The surface that the binder covered was a patch of beta strands and flanking loops, where exposed aromatic rings lay among charged side chains. It belonged to a bacterial YdhG-like domain-containing protein, and the binder was a minibinder of 93 residues. All structures and outcomes described here were computed, and none was measured in an experiment.

Target sequence: MPESDAAIAGRIHELVAEHAPQLTPKTWYSQPAYANKEGKVILFVESAAKFKTRYCTLGFSEDAALDDGEIWPTSFAVISVTAAVEKKIADLIVRAAG

Starting binder: SYADLIRLEKDEDGNPVVVITVRPEDGVSKAELAEIGKRVLEEMIERAREEAAAGTLNSDSMRRALRDLLRFMFHKNIEMDGDELMEELFRIL

Folding the sequences together gives this model.
């Protein structure tokens, strides 16, 4: 069973605060988002419930520092935030925040 | 006019679709795109109201069209003051 949107978003919020405290939480189109000092949104969490999807989405904007050669992912499906998933998300957050 | 770069249309089955034809060479600013995106969101709300009243609203199709618009806006960091409009649309869907 997938975790709720609130549980996933809450855990991601904690991970951002811990691993990229320079990012500022904000609302972006009624979704949790995190912006850099320049006000550019770097990542956001898209609700599974609001959009009737099978998963929450952890998405990264064009301003996220995830470049890795000629191809890199910018959107991730999140079913739950287990310990292994937390490590993956934390790494993404640190890299995206630059 | 930049108004045509993002449009709310209907597919073959009458379901809403957002069509985005923005290219880098168009020279359109983020502020202009935000203005267009807001107009499209307002149009989505009006269409959703009309279709809900008529009993013809396909909420899933409208959610997908909305998701396409927001993904484009998010990816390009195009911010608009749309939180209340988003909440209104979700109340209908």

The binder's second helix ran across the target's Trp28, Tyr29, Phe44 and Phe51 and placed two arginines against the target's Glu46. The following loop and third helix added contacts, many around Tyr29. Each step made a few mutations in the best design so far. Throughout, the mutated residues are the binder's, and the partners they touched are the target's.

The first step changed phenylalanine 74 to methionine and glutamate 79 to aspartate. Phe74, on the second helix, had covered a broad patch including Trp28, Val41, Phe44 and Ser61. Glu79, in the loop, had rested on Trp28 and formed a salt bridge with Lys26. The modelled interface improved, and both mutations were kept. Met74 settled among Trp28, Tyr29 and Phe44, while Asp79 held Trp28 but lost the bridge. Flexible methionine may have fitted between the rings better, although neither mutation was tested alone.

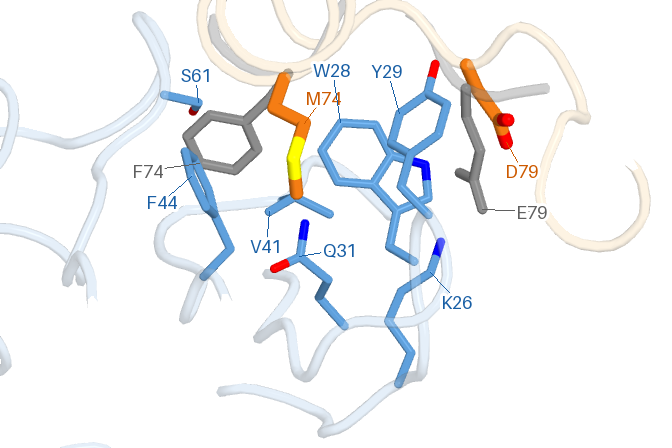
Phenylalanine 74 to methionine and glutamate 79 to aspartate, with old side chains gray, new ones orange, and target residues including Lys26, Trp28 and Phe44 blue. In every panel, a dashed line is a polar contact in that particular model; the discussion ignores those that don't recur across predictions.

Next came arginine 67 to histidine, methionine 74 to valine and aspartate 83 to tyrosine. Arg67 had paired with Glu46, Met74 had lain in the aromatic cluster, and Asp83, on the third helix, had hydrogen-bonded to the backbone of Tyr29 and Ser30. Predicted affinity fell sharply. The binder could not be placed reliably, so no new contacts could be read; disturbing three anchors together was perhaps too much.

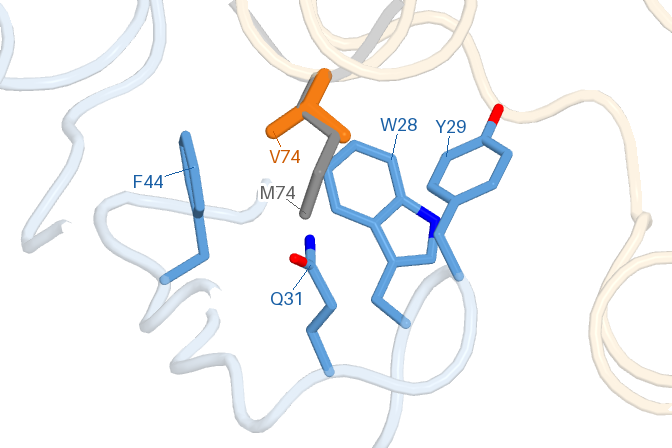
Methionine 74 to valine, beside the target's Trp28, Tyr29 and Phe44.

The third step combined arginine 67 to tyrosine, isoleucine 78 to tryptophan and methionine 80 to aspartate. Besides pairing with Glu46, Arg67 had leaned on Phe51 and Thr53, and both loop residues had made backbone hydrogen bonds to Tyr29. The design ranked far lower, again without a trustworthy placement. Tyrosine cannot supply a positive charge, and aspartate was probably a poor substitute for methionine against a ring.

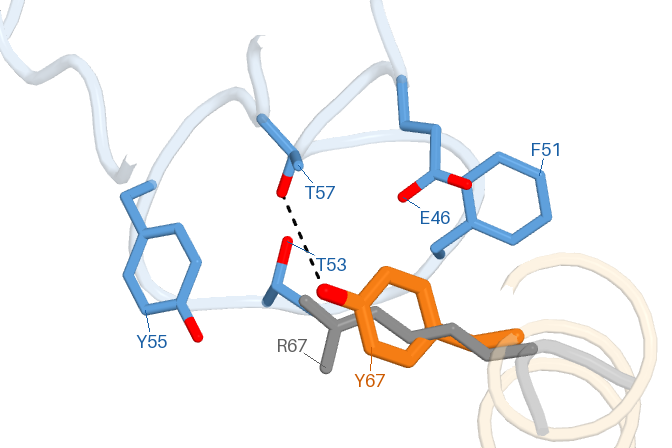
Arginine 67 to tyrosine, near the target's Glu46, Phe51 and Thr53.

Lysine 30 to glutamine, arginine 67 to histidine and methionine 80 to glutamate followed. Lys30, on the first helix, had bridged to Glu62 and Arg67 to Glu46, while Met80 had lain against Tyr29. Computed binding went down steeply. Gln30 found no lasting partner, His67 hydrogen-bonded to Glu46 and touched Phe51, and Glu80 lost its backbone bond to Tyr29. Trading two salt bridges for largely neutral side chains likely contributed.

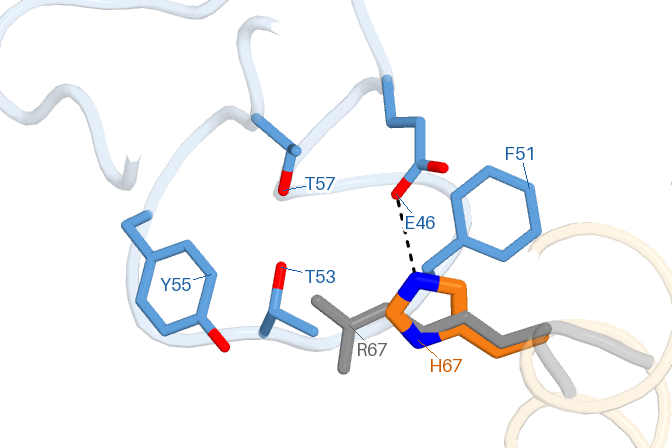
Arginine 67 to histidine, with the target's Glu46, Phe51 and Thr57.

The fifth step changed isoleucine 36 to alanine, histidine 75 to glutamine and aspartate 79 to glutamate. Ile36 had no stable target contact, His75 had met Phe60, Glu62 and Thr74, and Asp79 had touched Trp28. The design ranked lower. Ala36 stayed off the target, Gln75 kept only a backbone bond to Glu62, and Glu79 regained the Lys26 bridge. That gain may have been offset elsewhere, as the binder's Lys30 lost its salt bridge and its Met80 a backbone bond.

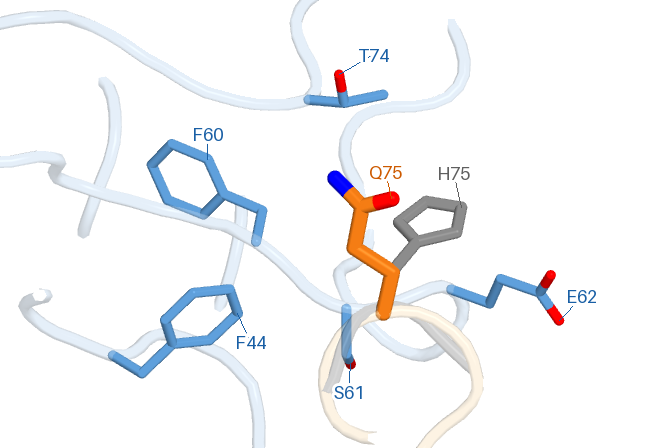
Histidine 75 to glutamine, near the target's Phe60, Glu62 and Thr74.

Methionine 74 to leucine, aspartate 79 to phenylalanine and methionine 86 to tyrosine all altered residues that had rested on Trp28, Tyr29 or both. The modelled interface deteriorated badly. All three replacements kept their partners, and Tyr86 even added a bond to the Tyr29 backbone. Elsewhere, however, the binder lost contacts with the target's Phe51, Thr53 and Glu62, suggesting that the new shapes had shifted its seating.

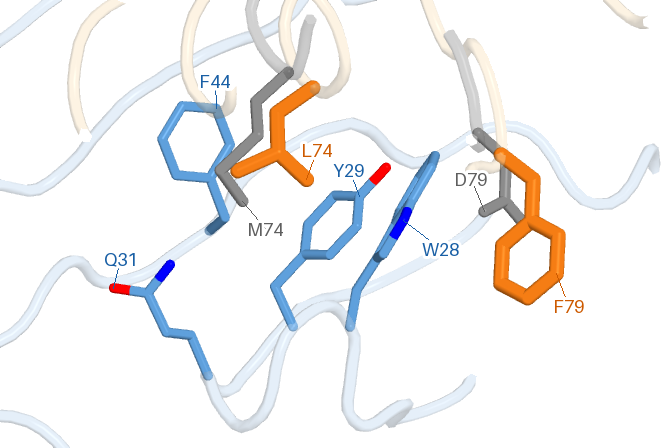
Methionine 74 to leucine and aspartate 79 to phenylalanine, around the target's Trp28, Tyr29 and Phe44.

The seventh step introduced leucine 70 to alanine, aspartate 83 to glutamate and phenylalanine 90 to proline. Leu70 had spanned Tyr29 and Phe51, Asp83 had held the backbone around Tyr29, and Phe90 had covered Lys50 and Phe51. The set was predicted to impair binding severely. Glu83 gained contacts, but Ala70 only grazed Tyr29, and Pro90 hardly reached Lys50. Uncovering Phe51 was probably costly, and proline may also have distorted the third helix.

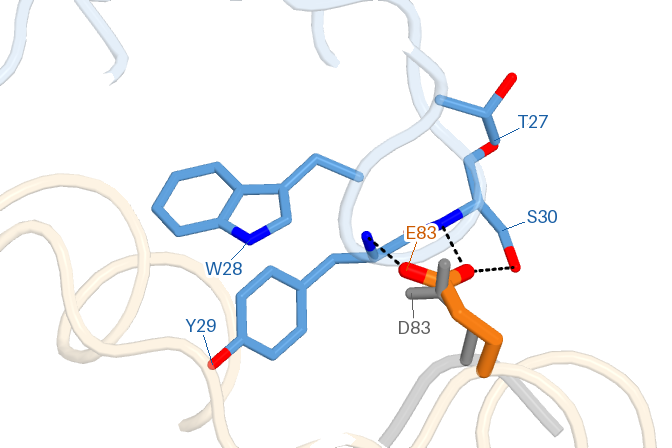
Aspartate 83 to glutamate, alongside the target's Trp28, Tyr29 and Ser30.

Then came methionine 74 to arginine, aspartate 83 to glutamate and phenylalanine 90 to methionine. The old residues had engaged, respectively, the aromatic cluster, the Tyr29 loop, and Lys50 with Phe51. Predicted affinity dropped a long way. Arg74 added a salt bridge to Glu46 and Glu83 preserved the backbone bonds, while Met90 missed Phe51. The new bridge may not have repaid the cost of taking a charge out of water and setting it among rings.

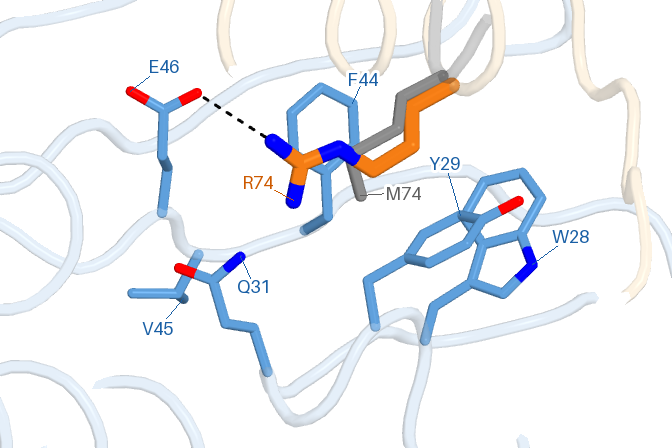
Methionine 74 to arginine, among the target's Trp28, Tyr29, Phe44 and Glu46.

The ninth step changed arginine 71 to threonine, phenylalanine 72 to tyrosine and aspartate 79 to glutamate. Arg71 had bonded to Glu46 and Thr57, Phe72 had no regular partner, and Asp79 had sat on Trp28. Computed binding went down. Thr71 scarcely reached Glu46, Tyr72 remained unengaged, and Glu79 bonded to Lys26 and Trp28. As before with Glu79, the binder's Met80 lacked its backbone bond to Tyr29, hinting that aspartate suited this loop better.

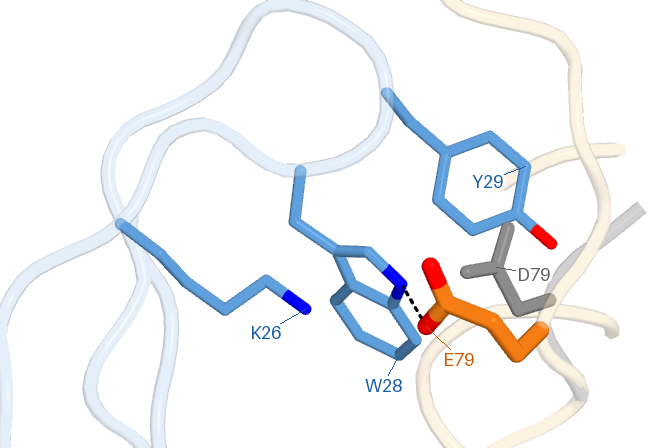
Aspartate 79 to glutamate, with the target's Lys26, Trp28 and Tyr29.

Isoleucine 36 to alanine was then combined with arginine 63 to phenylalanine and arginine 67 to lysine. Ile36 had lain outside the interface, Arg63 had bonded to the Lys50 backbone and touched Phe51 and Lys52, and Arg67 had paired with Glu46. This variant ranked much lower. Phe63 retained only Lys52 and Lys67 only Phe51. Phenylalanine's side chain cannot replace arginine's hydrogen bond, so this end of the helix may have loosened.

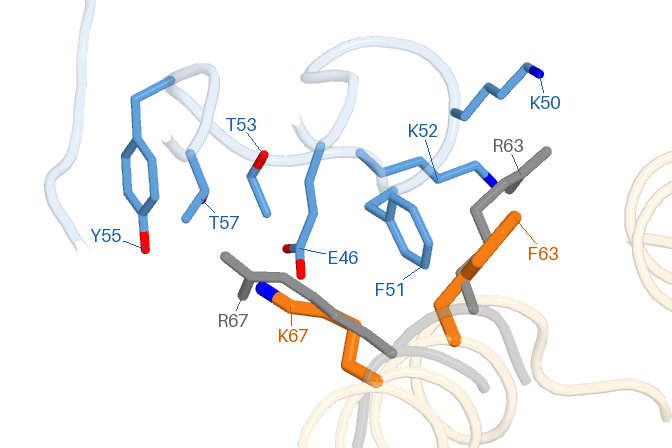
Arginine 67 to lysine and arginine 63 to phenylalanine, by the target's Glu46, Lys50, Phe51 and Lys52.

The eleventh step made arginine 67 to lysine, arginine 71 to threonine and histidine 75 to glutamine. Both arginines had bridged to Glu46, and His75 had contacted Phe60, Glu62 and Thr74. Predicted affinity rose, making this the best design so far. Lys67 bridged to Glu46 and bonded to Thr57, Thr71 hydrogen-bonded to Glu46, and Gln75 reached Phe44 and the Thr74 backbone. One positive charge and a small hydroxyl group apparently sufficed for Glu46. Each mutation had appeared in a lower-ranked design, which shows why a group's outcome cannot be assigned to each member.

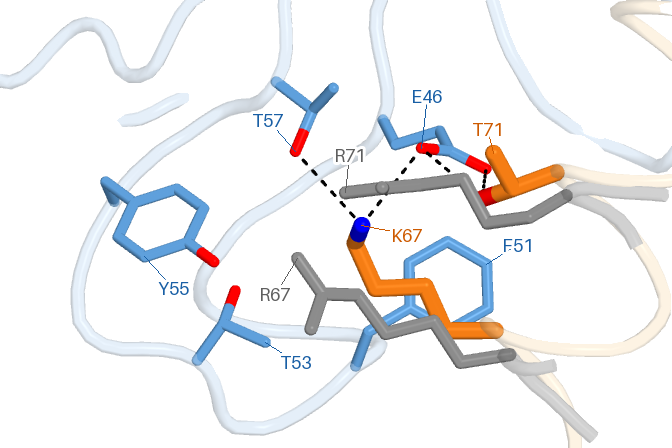
Arginine 67 to lysine and arginine 71 to threonine, near the target's Glu46, Phe51 and Thr57.

On that background came leucine 66 to methionine and leucine 70 to asparagine. Both leucines had touched Phe51, and Leu70 also Tyr29. The modelled interface deteriorated. The replacements kept those partners, and Asn70 added a hydrogen bond to Glu46. A polar amide between two aromatic rings was plausibly a poor trade despite that bond.

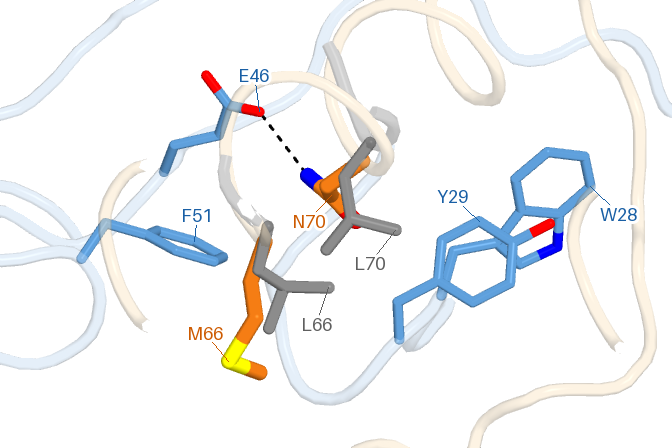
Leucine 70 to asparagine and leucine 66 to methionine, beside the target's Tyr29, Glu46 and Phe51.

The thirteenth step changed arginine 64 to asparagine, aspartate 79 to glycine and phenylalanine 90 to methionine. Arg64 had bonded to the Lys52 backbone, Asp79 had touched Trp28, and Phe90 had covered Lys50 and Phe51. Together they were predicted to impair binding. Asn64 and Gly79 merely brushed the target, and Met90 again missed Phe51. Thinner packing at all three sites probably outweighed the contacts gained elsewhere.

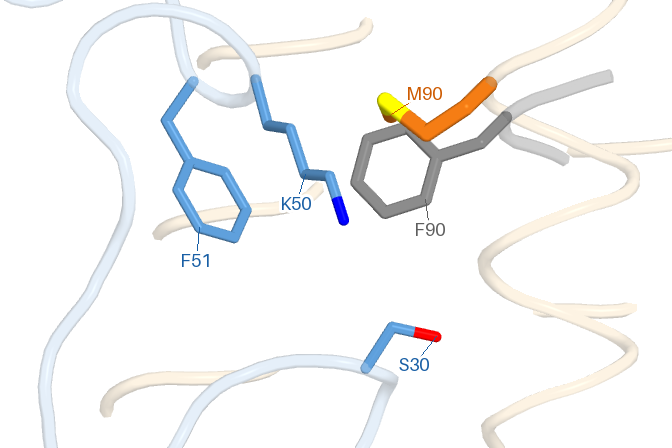
Phenylalanine 90 to methionine, with the target's Ser30, Lys50 and Phe51.

Threonine 71 to leucine and methionine 74 to phenylalanine followed. Thr71 had hydrogen-bonded to Glu46, which Met74 had also touched from within the aromatic cluster. Computed binding went down markedly. Leu71 only skimmed Phe44, and Phe74 met the three rings and Gln31 but not Glu46. Leucine's side chain cannot donate a hydrogen bond, and the rigid ring may have compounded that loss.

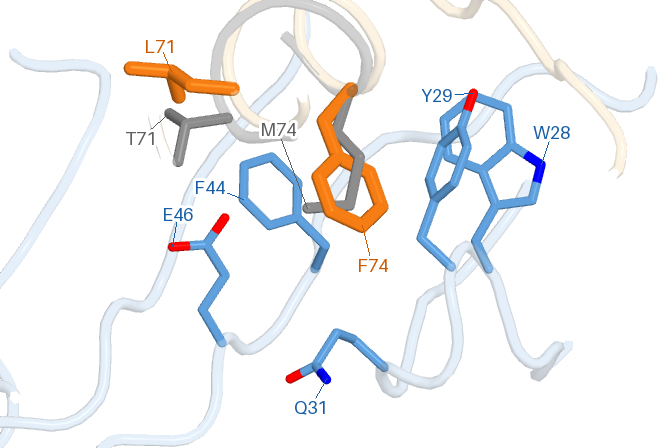
Methionine 74 to phenylalanine and threonine 71 to leucine, among the target's Trp28, Tyr29, Phe44 and Glu46.

The fifteenth step brought arginine 63 to glutamate, leucine 70 to isoleucine and glutamine 75 to leucine. Arg63 and Gln75 had bonded to the backbones of Lys50 and Thr74 respectively, and Leu70 had spanned Tyr29 and Phe51. The result ranked lower. Glu63 formed a salt bridge with Lys52, but both of those backbone bonds vanished, and neither Glu63 nor Ile70 reached Phe51. Matching a charge seemingly did not make up for these losses.

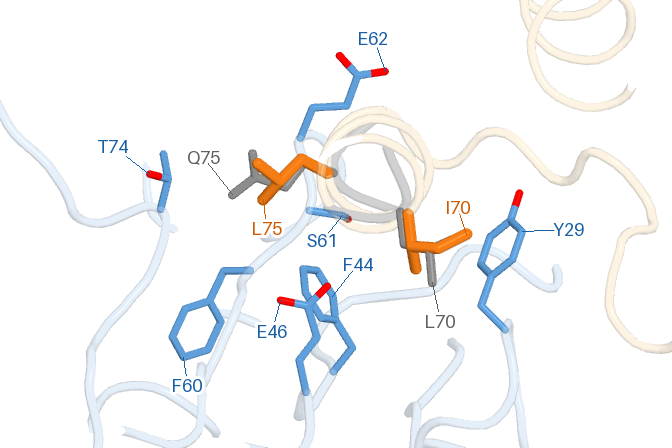
Glutamine 75 to leucine and leucine 70 to isoleucine, near the target's Tyr29, Phe44, Glu62 and Thr74.

Next were arginine 64 to glutamate, methionine 74 to leucine and glutamine 75 to histidine. Arg64 had held Lys52, Met74 the rings and Glu46, and Gln75 Phe44, Glu62 and Thr74. Predicted affinity fell heavily. Leu74 and His75 kept those neighbours, but Glu64 disengaged. The binder's Asp60 also left Lys52 and its Thr71 lost the Glu46 bond, so a weaker hold on those two target residues was a likely cause.

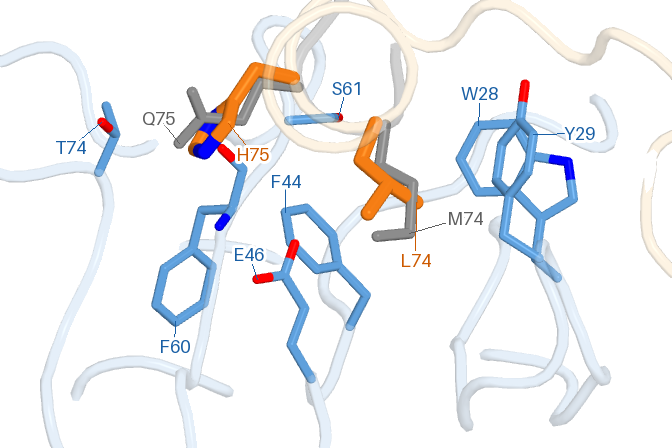
Glutamine 75 to histidine and methionine 74 to leucine, by the target's Trp28, Phe44, Phe60 and Thr74.

The seventeenth step paired arginine 64 to asparagine with isoleucine 78 to arginine. Arg64 had gripped Lys52, while Ile78 had reached Tyr29 only through its own backbone. The modelled interface deteriorated greatly. Arg78 preserved that bond, but Asn64 had no persistent contact, and the binder's Lys30 and Gln75 each lost a polar link. Asparagine was probably too short, and arginine may have upset the binder's own packing around the loop.

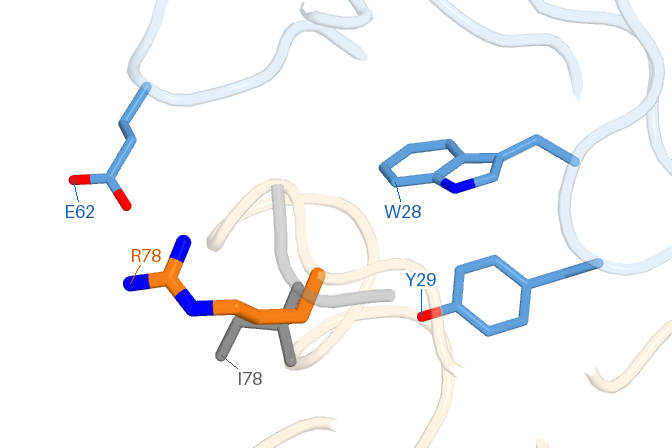
Isoleucine 78 to arginine, with the target's Trp28, Tyr29 and Glu62.

Valine 19 to proline, leucine 70 to valine and glycine 82 to alanine were then made together. Of the two loop residues, Val19 had no consistent target contact and Gly82 had just grazed Tyr29; Leu70 had lain against Tyr29 and Phe51. Computed binding went up, and all three were kept. Val70 still touched both rings, while Pro19 and Ala82 had no lasting partners. The contacts did not explain the gain, though proline and alanine may have stiffened their loops.

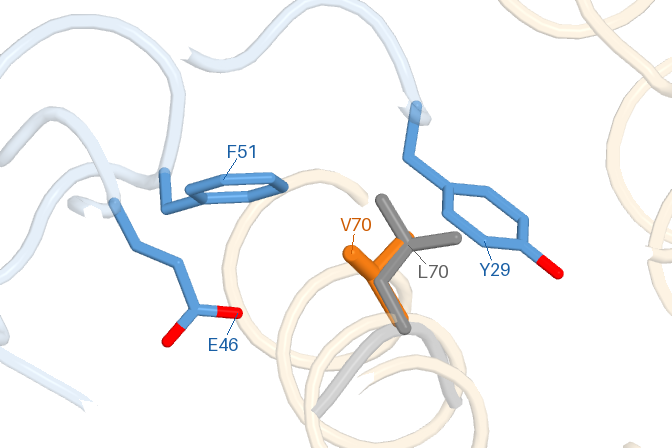
Leucine 70 to valine, beside the target's Tyr29, Glu46 and Phe51.

That design was the best overall and ranked far higher than the start. It carried Pro19, Lys67, Val70, Thr71, Met74, Gln75, Asp79 and Ala82, and its interface was predicted with confidence.

Final binder: SYADLIRLEKDEDGNPVVPITVRPEDGVSKAELAEIGKRVLEEMIERAREEAAAGTLNSDSMRRALKDLVTFMMQKNIDMDADELMEELFRIL

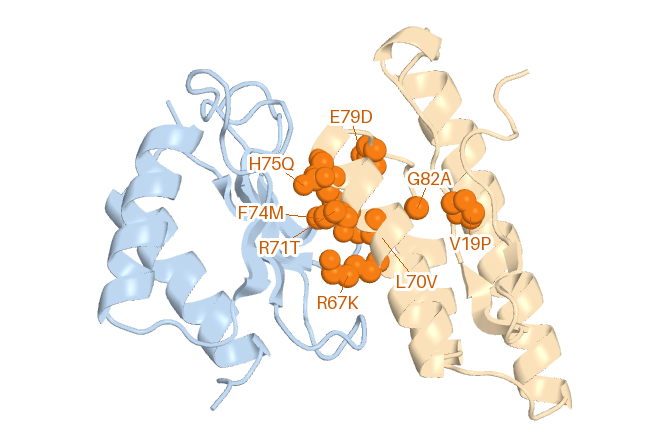
The final complex, with the target pale blue, the binder pale orange, and side chains that differ from the start as orange spheres.

The predictions favored a binder whose second helix covered the target's aromatic rings with well-fitted nonpolar side chains. That meant methionine at binder position 74 among Trp28, Tyr29 and Phe44, and valine or leucine at 70 reaching both Tyr29 and Phe51. The binder's Leu66 and Phe90 completed the cover of Phe51, and its methionines 73, 80 and 86 surrounded Tyr29. For the target's Glu46, the favored partners were lysine at 67 and threonine at 71, introduced together with glutamine at 75. At the edges, arginines 63 and 64 held the backbone of the target's Lys50 and Lys52, lysines 30 and 76 paired with its Glu62, asparagine 77 bonded to its Val41, Ser61 and Asp63, and aspartate 79 rested on its Trp28.

The predictions disfavored combinations that removed the positive charge at 67, replaced arginine 63 or 64 or phenylalanine 90, or put polar side chains at 70, 74 or 80. Because mutations always came in groups, these preferences remain inferences, but an added salt bridge or hydrogen bond repeatedly failed to raise predicted affinity when it came at the expense of aromatic packing or bonds to the target's backbone.